# Editing a minibinder against a DUF507 domain-containing protein

Let us begin with the surface the binder covered: a helical patch on a DUF507 domain-containing protein from Clostridiaceae, where tyrosines and other hydrophobic side chains lay among charged ones. Every structure and verdict here came from computation, and none from measurement.

The target: MDVESNSILINKDILEKVKTDVNKIKILSNEEEIKVIADEILLILEKRDLTTGKKIVEMTILDRIKQKMKDTTDKDLNVKLYILYRKLEDKKISEDEALRLFEIYVNSEYTEGYI

The starting binder, a helical protein of 94 residues: SYEEEFKNLREEFDYYEDEALELAKRIAREFDLNPPDEEDNNKYDRYLKRSFQLYFEVQDTEDIEVLRDAVEEIRELRDDLEELLERARRRRNQ

This is the structural model for those sequences.
Amino acid sequence: MDVESNSILINKDILEKVKTDVNKIKILSNEEEIKVIADEILLILEKRDLTTGKKIVEMTILDRIKQKMKDTTDKDLNVKLYILYRKLEDKKISEDEALRLFEIYVNSEYTEGYI
Amino acid sequence: SYEEEFKNLREEFDYYEDEALELAKRIAREFDLNPPDEEDNNKYDRYLKRSFQLYFEVQDTEDIEVLRDAVEEIRELRDDLEELLERARRRRNQ
């Protein structure tokens, strides 16, 4: 079985929110059993994957580009990201340059209906 | 040879894909100037989505018939995008 097929991509902000809420449950509970369960959840979230031995994987720049293409309604941005994806995958551009261009393109995103 | 034909077809795919993406950029600009109706908006999204799917099929395949079919389809998408661009330009000029 491929290690990649056993992994999921998690948004960093969502993961931090979950960790924060579990810590709140631990602090607010007077029940020792609940505190133990909360500690076990925090241990799991500390980037240990007992099934593969892998830590939680941050999204690659290719994954970020692909995800933004799915999420955006800006058609010009969508085409720019398509082209950027091809260049990076074909190794015609470095990851650092691709990240720089990605951030420039996303910062110029046009959102319909609210100016 | 098989290897040379495969290379030539991949280059042909890249050529039509590049043309399709250039047309898509122009259509996006036209849509900014004069927003499309729902039909043309959906066509654009469908054509771009299919183009990206074909890119992955071509990248992953070792089957020359898959590649030949992809070349034909990307060429048709390029033609479809050209027609869509003309429709968008006619709307702007009205």
């Amino acid at each position: 079985m491929d290690v990649e097929s056993n992994s999921i991509l998690i948004n960093k902000d969502i993961l931090e929110k979950v960790k924060t809420d579990v810590n709140k449950i631990k602090i607010l509970s007077n029940e020792e059993e609940i505190k133990v369960i909360a500690d076990e959840i925090l241990l799991i979230l500390e980037k240990r994957d007992l099934t593969t031995g892998k830590k939680i994987v941050e999204m690659t720049i290719l994954d970020r580009i692909k995800q933004k293409m799915k999420d955006t309604t800006d058609k010009d941005l969508n085409v720019k990201l398509y082209i950027l994806y091809r260049k990076l995958e074909d190794k015609k551009i470095s990851e650092d340059e691709a990240l720089r261009l990605f951030e420039i393109y996303v910062n110029s995103e046009y959102t319909e209906g609210y100016i | 040879s098989y290897e040379e034909e495969f290379k030539n077809l991949r280059e042909e795919f890249d050529y039509y894909e590049d043309e399709a993406l250039e047309l898509a950029k122009r259509i996006a600009r036209e849509f900014d100037l004069n927003p499309p109706d729902e039909e043309d908006n959906n066509k654009y999204d469908r054509y771009l989505k299919r183009s990206f799917q074909l890119y992955f099929e071509v990248q992953d395949t070792e089957d020359i018939e898959v590649l030949r079919d992809a070349v034909e389809e990307i060429r048709e998408l390029r033609d479809d995008l050209e027609e869509l661009l003309e429709r968008a330009r006619r709307r702007r000029n009205q």

The binder's first two helices lay against the patch, with the target's Y82 in the middle, K75 at one end, and R86 and E89 toward the other. At each step, a script edited the best design so far, which we will call the working design.

## Step 1: L48V/Y55F

On binder helix 2, L48 rested against the target's Y82, while Y55 touched target Y85 and R86 and hydrogen-bonded to E89. The predicted consequence for complex formation was a large loss. No reliable pose emerged, but a shorter side chain and a missing hydroxyl may each have cost a contact.

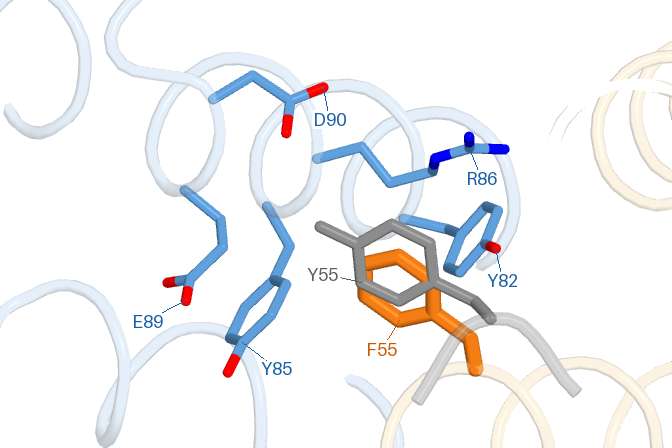
Y55F near target Y85, R86 and E89, with the old side chain gray, the new one orange and target residues blue. Here and below, any dashes link polar atoms that lie close in one sampled model; the discussion ignores those that don't recur across predictions.

## Step 2: N41Q/F52L

Also on helix 2, N41 hydrogen-bonded to target K75, and F52 nestled among target M69, Y82 and Y85. Placed in the working design, these edits shifted predicted binding very unfavorably. The binder's placement became uncertain; perhaps leucine could not replace the ring's broad face.

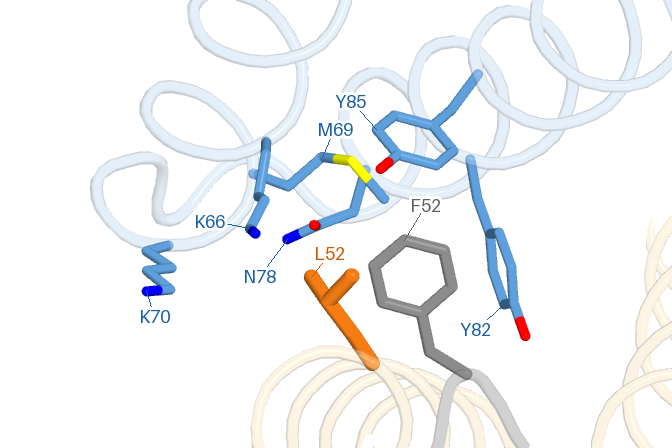
F52L beside target M69, Y82 and Y85.

## Step 3: A24K/F31L/Y44E/F52E

The binder's A24, on helix 1, grazed target V79; its F31 and Y44 leaned on target K75, and its F52 on the target's methionine and tyrosines. The modelled complex seemed far more loosely bound. Without a dependable structure, we can only suspect that new charges suited these packing sites poorly.

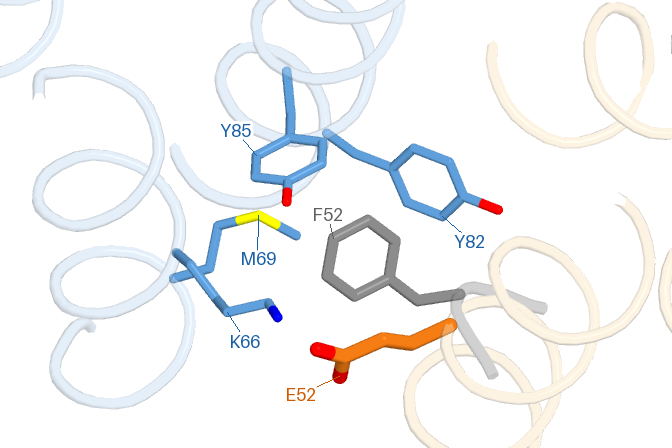
F52E, overlaid on the earlier pose, near target M69, Y82 and Y85.

## Step 4: N41L/F52I

These edits replaced the binder's amide at target K75 and its ring at target M69, Y82 and Y85. The variant showed much poorer predicted binding. Its contacts were unresolved, though leucine's side chain cannot hydrogen-bond, and branched isoleucine may have fitted badly.

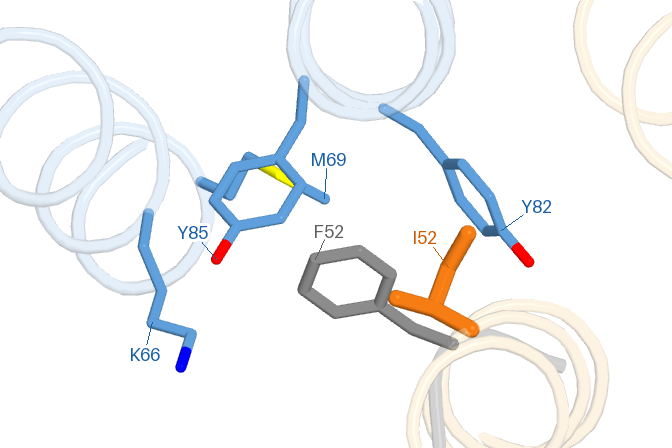
F52I, superimposed on the earlier pose, beside target M69, Y82 and Y85.

## Step 5: F31Y/F52Y

Each binder ring gained a hydroxyl: F31 beside target K75, and F52 beside target M69, Y82 and Y85. Compared with the working design, this was predicted to reduce affinity sharply. No convincing arrangement remained, possibly because a hydroxyl lacked room or a partner.

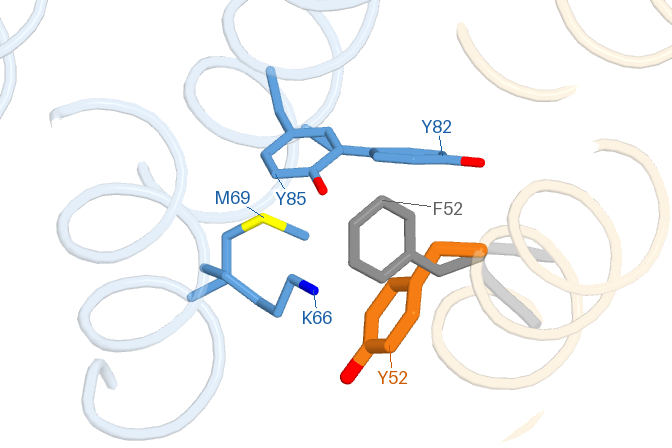
F52Y among target K66, M69, Y82 and Y85.

## Step 6: D18E/K25M/F52V/F56A

On binder helix 1, D18 formed a salt bridge with target R86, and K25 touched target V79. The binder's F52 and F56 together covered target K66, M69, Y82 and Y85. The variant's computed hold was far weaker. Its pose was unclear, but shrinking both rings plausibly removed too much hydrophobic surface.

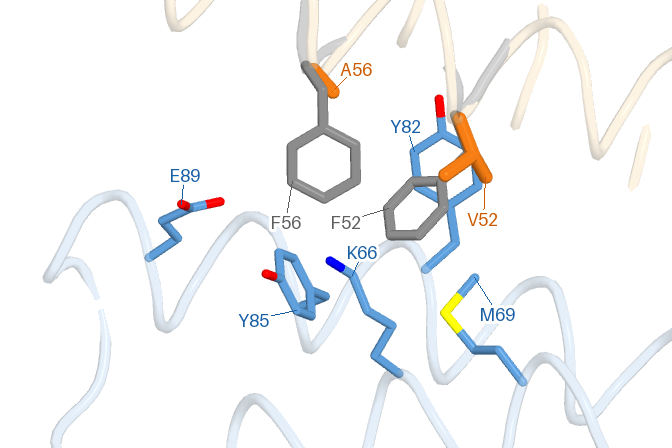
F52V/F56A, laid onto the earlier pose, near target K66, M69 and Y85.

## Step 7: D18E/N41Q/S51F/Y55F

The binder's D18, N41, S51 and Y55 made polar contacts with target R86, K75, Y82 and E89, respectively. For complex formation, the computed result was a heavy loss. No trustworthy pose showed why, although phenylalanine in place of little serine could have crowded target Y82.

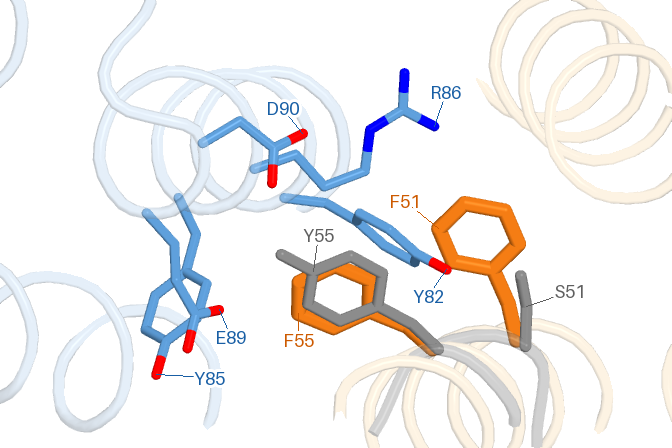
S51F/Y55F, overlaid on the earlier pose, beside target Y82, R86 and E89.

## Step 8: E17F/F31W

On binder helix 1, E17 hydrogen-bonded to target Y82 and paired with the charge of target R86, while F31 touched target K75. In the working design, these edits moved predicted binding steeply downward. The binder found no definite placement, perhaps because phenylalanine could supply neither polar interaction.

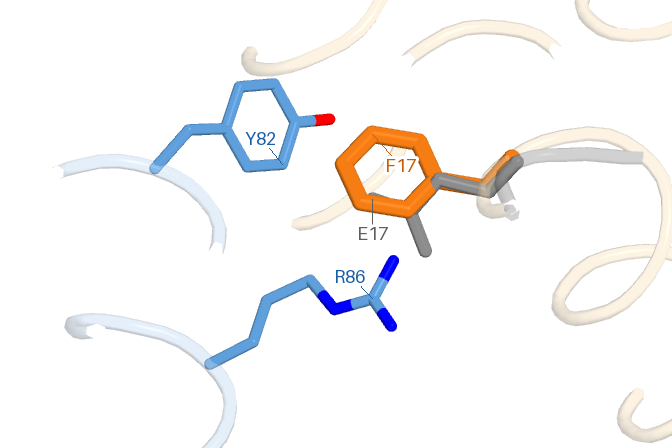
E17F, superimposed on the earlier pose, near target Y82 and R86.

## Step 9: N41S/Y55H

The binder's N41 hydrogen-bonded to target K75; its Y55 did so to target E89 while touching Y85 and R86. With these edits, the modelled complex seemed more tightly bound, and both entered the working design.

Binder S41 bonded to target K75 through side chain and backbone, while H55 kept the bond to target E89 but left Y85. Binder L21 and K25 gained target I83, and binder A24 settled against target V79, though binder A28 lost target K75. Smaller polar residues may have let the helices seat better, but neither edit was tested alone.

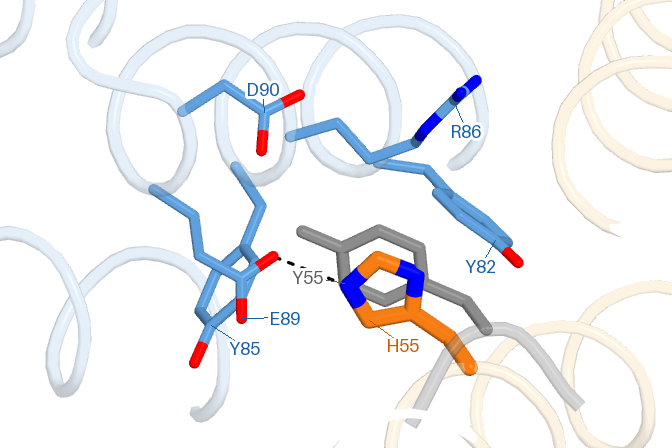
Y55H beside target Y85, R86 and E89.

## Step 10: Y44F/F52Y/F56Y/Q59G

Along binder helix 2, Y44 now hydrogen-bonded to the backbone of target K75, F52 and F56 shared target K66 and Y85, and Q59 bonded to target E89. This variant showed far poorer computed binding. Its geometry was uncertain; removing hydrogen bonds while adding hydroxyls to a hydrophobic patch may have been responsible.

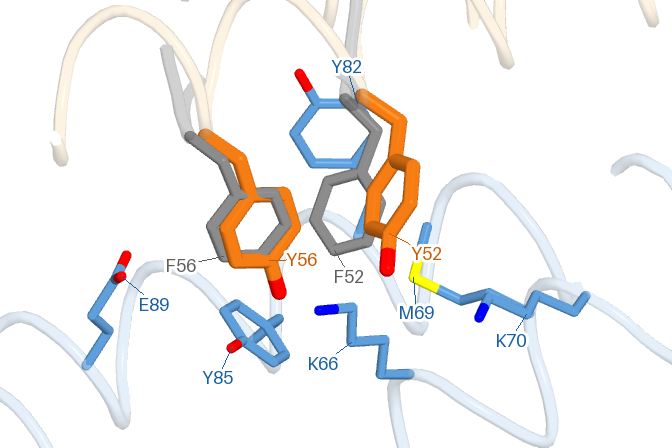
F52Y/F56Y, laid onto the earlier pose, near target K66, M69 and Y85.

## Step 11: F31W/Q59D

The binder's F31 lay against target K75, and its Q59 hydrogen-bonded to target E89. Relative to the working design, the pair was predicted to reduce affinity greatly. Tryptophan kept the lysine contact, but binder A24 lost target V79, and binder D59 sat close to target E89. Repulsion between those acids was a likely contributor.

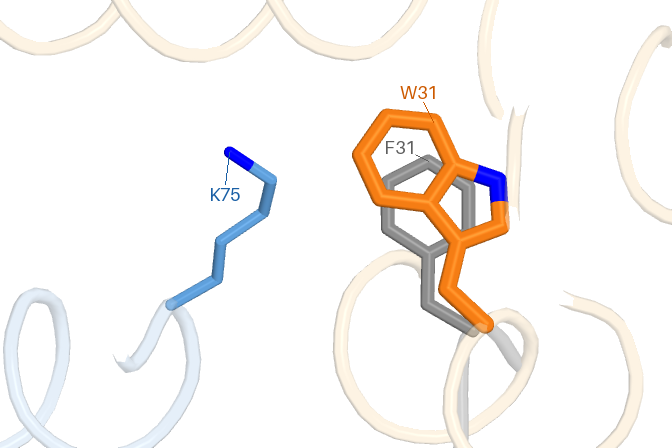
F31W next to target K75.

## Step 12: L21R/A28R

On binder helix 1, L21 touched target Y82, I83 and R86, and A28 touched target D76. The binder's predicted hold became much weaker. No credible pose was found, but long, positive side chains may have been unwelcome near target R86 and K75.

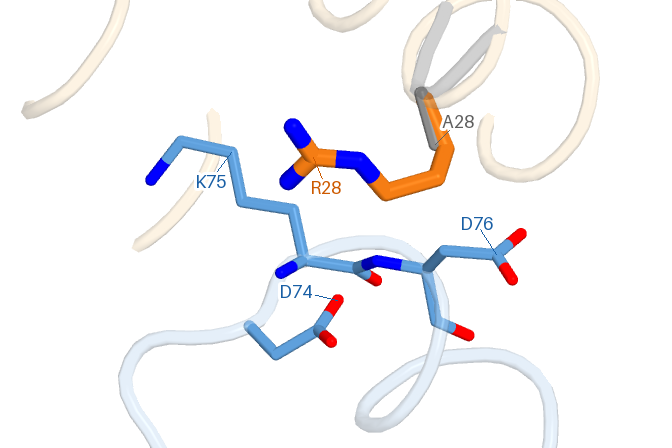
A28R, overlaid on the earlier pose, near target D74, K75 and D76.

## Step 13: E17D/L21Y

The binder's E17 and L21 both met target Y82 and R86, with the leucine also reaching I83. The expected effect on complex formation was a large loss.

Binder D17 kept the salt bridge but lost target Y82, while binder Y21 retained leucine's partners. Helix 2 gained contacts with target K75 and V79, and helix 1 lost its packing on target V79 and D76. A shorter acid and a bulkier ring may have tilted the binder.

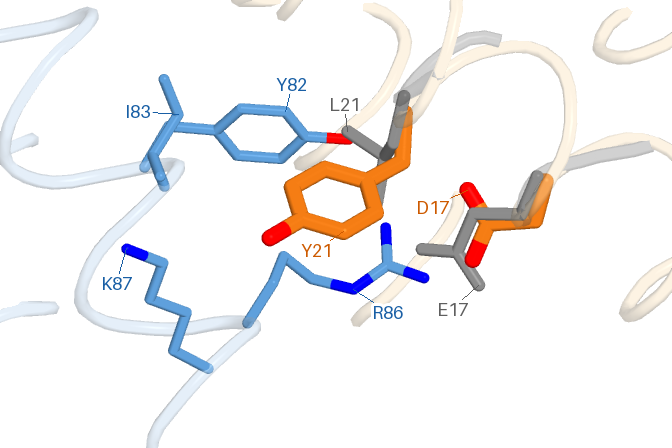
E17D/L21Y near target Y82, I83 and R86, with the old binder laid onto the new pose.

## Step 14: E17D/E38D/H55Y/R91K

Binder E17 engaged target Y82 and R86, and binder H55 engaged target R86 and E89. The binder's E38, on helix 2, and R91, on helix 3, had no lasting target contact. Together, the edits shifted modelled binding very unfavorably. The pose was unresolved, but shortening the acid and restoring the larger ring were the likelier causes.

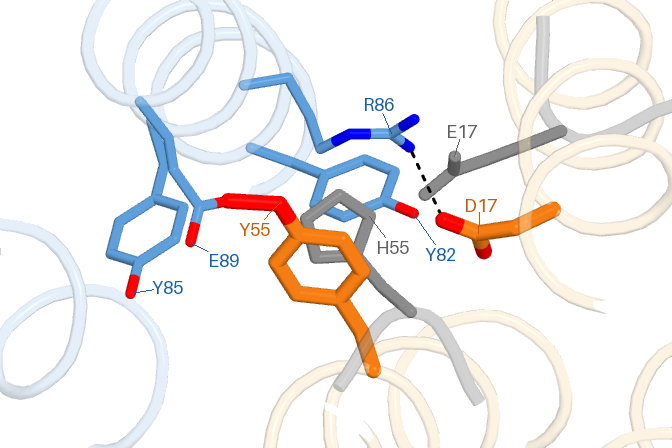
E17D/H55Y beside target Y82, R86 and E89.

## Step 15: F31E/L48M

The binder's F31 rested on target K75, and its L48 on target Y82. With these edits, the computed complex seemed more loosely bound.

Glutamate formed a salt bridge with the lysine, and methionine still met the tyrosine. Despite added packing at target K75 and E89, helix 1 lost contacts with target I83 and V79. Apparently, a new charge pair could not repay that hydrophobic loss.

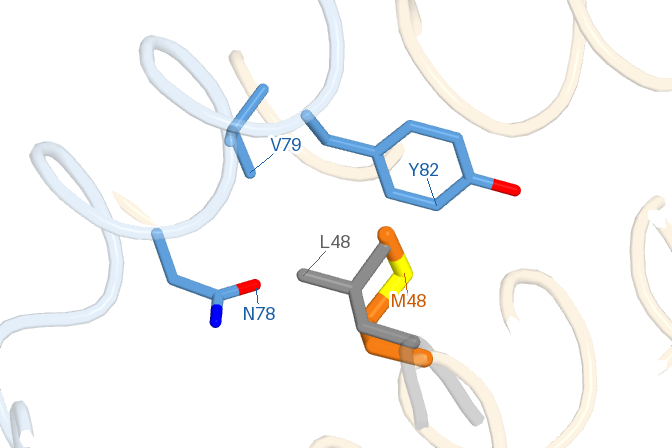
L48M near target N78, V79 and Y82.

## Step 16: L21A/F31Y/F52L/F56Y

Binder L21 and F52 both met target Y82, binder F31 touched target K75, and binder F56 touched target K66 and Y85. The variant showed much poorer modelled binding. Its contacts could not be read reliably, though trimming side chains around the central tyrosine may have left gaps.

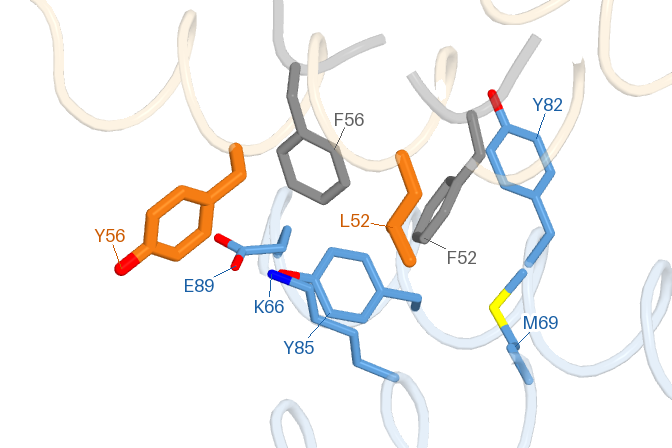
F52L/F56Y beside target M69, Y82 and Y85.

## Step 17: R10K/K25Q/A28V/R29K

On binder helix 1, K25 lay across target V79 and I83, A28 touched target D76, and R10 and R29 had no consistent target partner. The set was predicted to enhance affinity, and it joined the working design.

Binder Q25 kept the same partners, and V28 reached target K75 as well as D76, although binder A24 lost target V79. Neither new lysine made a lasting contact. Valine's modest extra bulk may have helped, as might the loss of a positive charge beside hydrophobic residues.

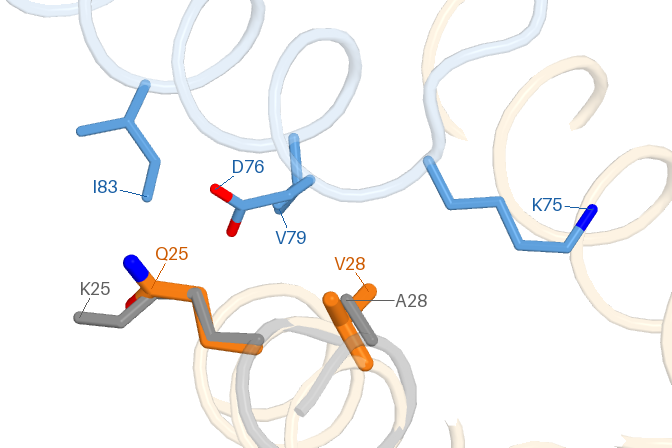
K25Q/A28V near target K75, D76, V79 and I83.

## Step 18: D14S/F56L

The binder's D14, on helix 1, only brushed target R86, while its F56 lay against target K66 and Y85. In this variant the predicted hold was stronger, and both edits were kept.

Binder S14 hydrogen-bonded to target R86, binder L56 retained only target Y85, and binder Q59 gained packing against target E89. A well-placed hydroxyl may have been worth more than a distant charge, with leucine supplying enough hydrophobic cover, but their effects were not separated.

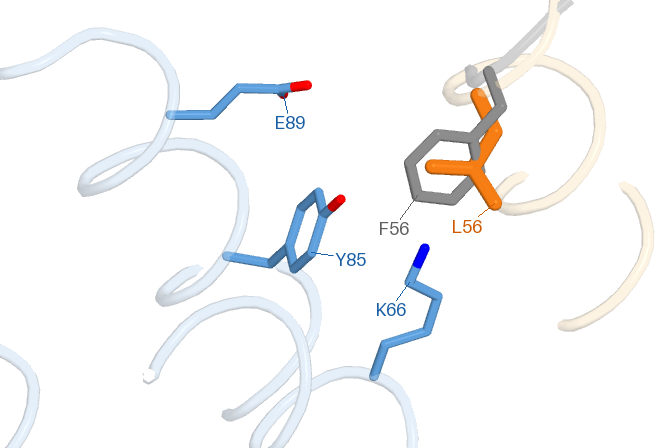
F56L beside target K66, Y85 and E89.

## R10K/D14S/K25Q/A28V/R29K/N41S/Y55H/F56L together

The best design overall carried these edits and was predicted to bind far better than the start.

Its sequence: SYEEEFKNLKEEFSYYEDEALELAQRIVKEFDLNPPDEEDSNKYDRYLKRSFQLHLEVQDTEDIEVLRDAVEEIRELRDDLEELLERARRRRNQ

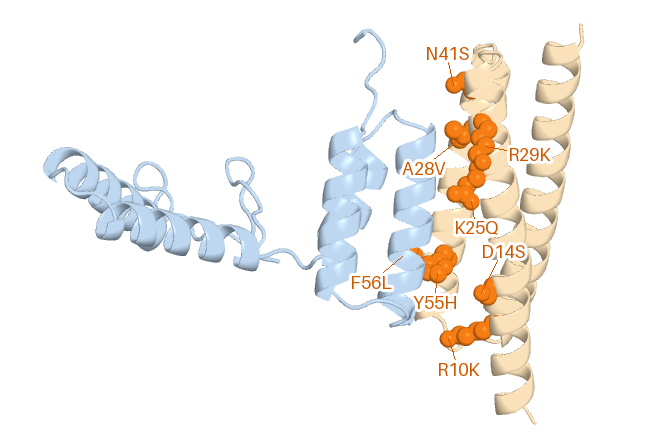
The whole final complex, with the target pale blue, the binder pale orange and side chains that differ from the start as orange spheres.

So what did this target want? Around its Y82, the predictions favored hydrophobic binder residues L21, L48 and F52, together with a small hydrogen-bonding S51. Target R86 was best served by binder S14, D18 and E17, the last long enough to reach target Y82 too.

At target K75, they favored packing from binder V28, F31 and Y44, a hydrogen bond from S41 and a salt bridge from D45. Binder Q25 covered target V79 and I83, neutral polar H55 and Q59 faced target E89, and leucine at binder position 56 sufficed against target Y85.

The predictions disfavored every variant that replaced binder F52, as well as those with phenylalanine at binder positions 17, 51 or 55, arginines at 21 and 28, or aspartate at 17 or 59. Because edits always came in groups, each of these preferences remained an inference about the individual position.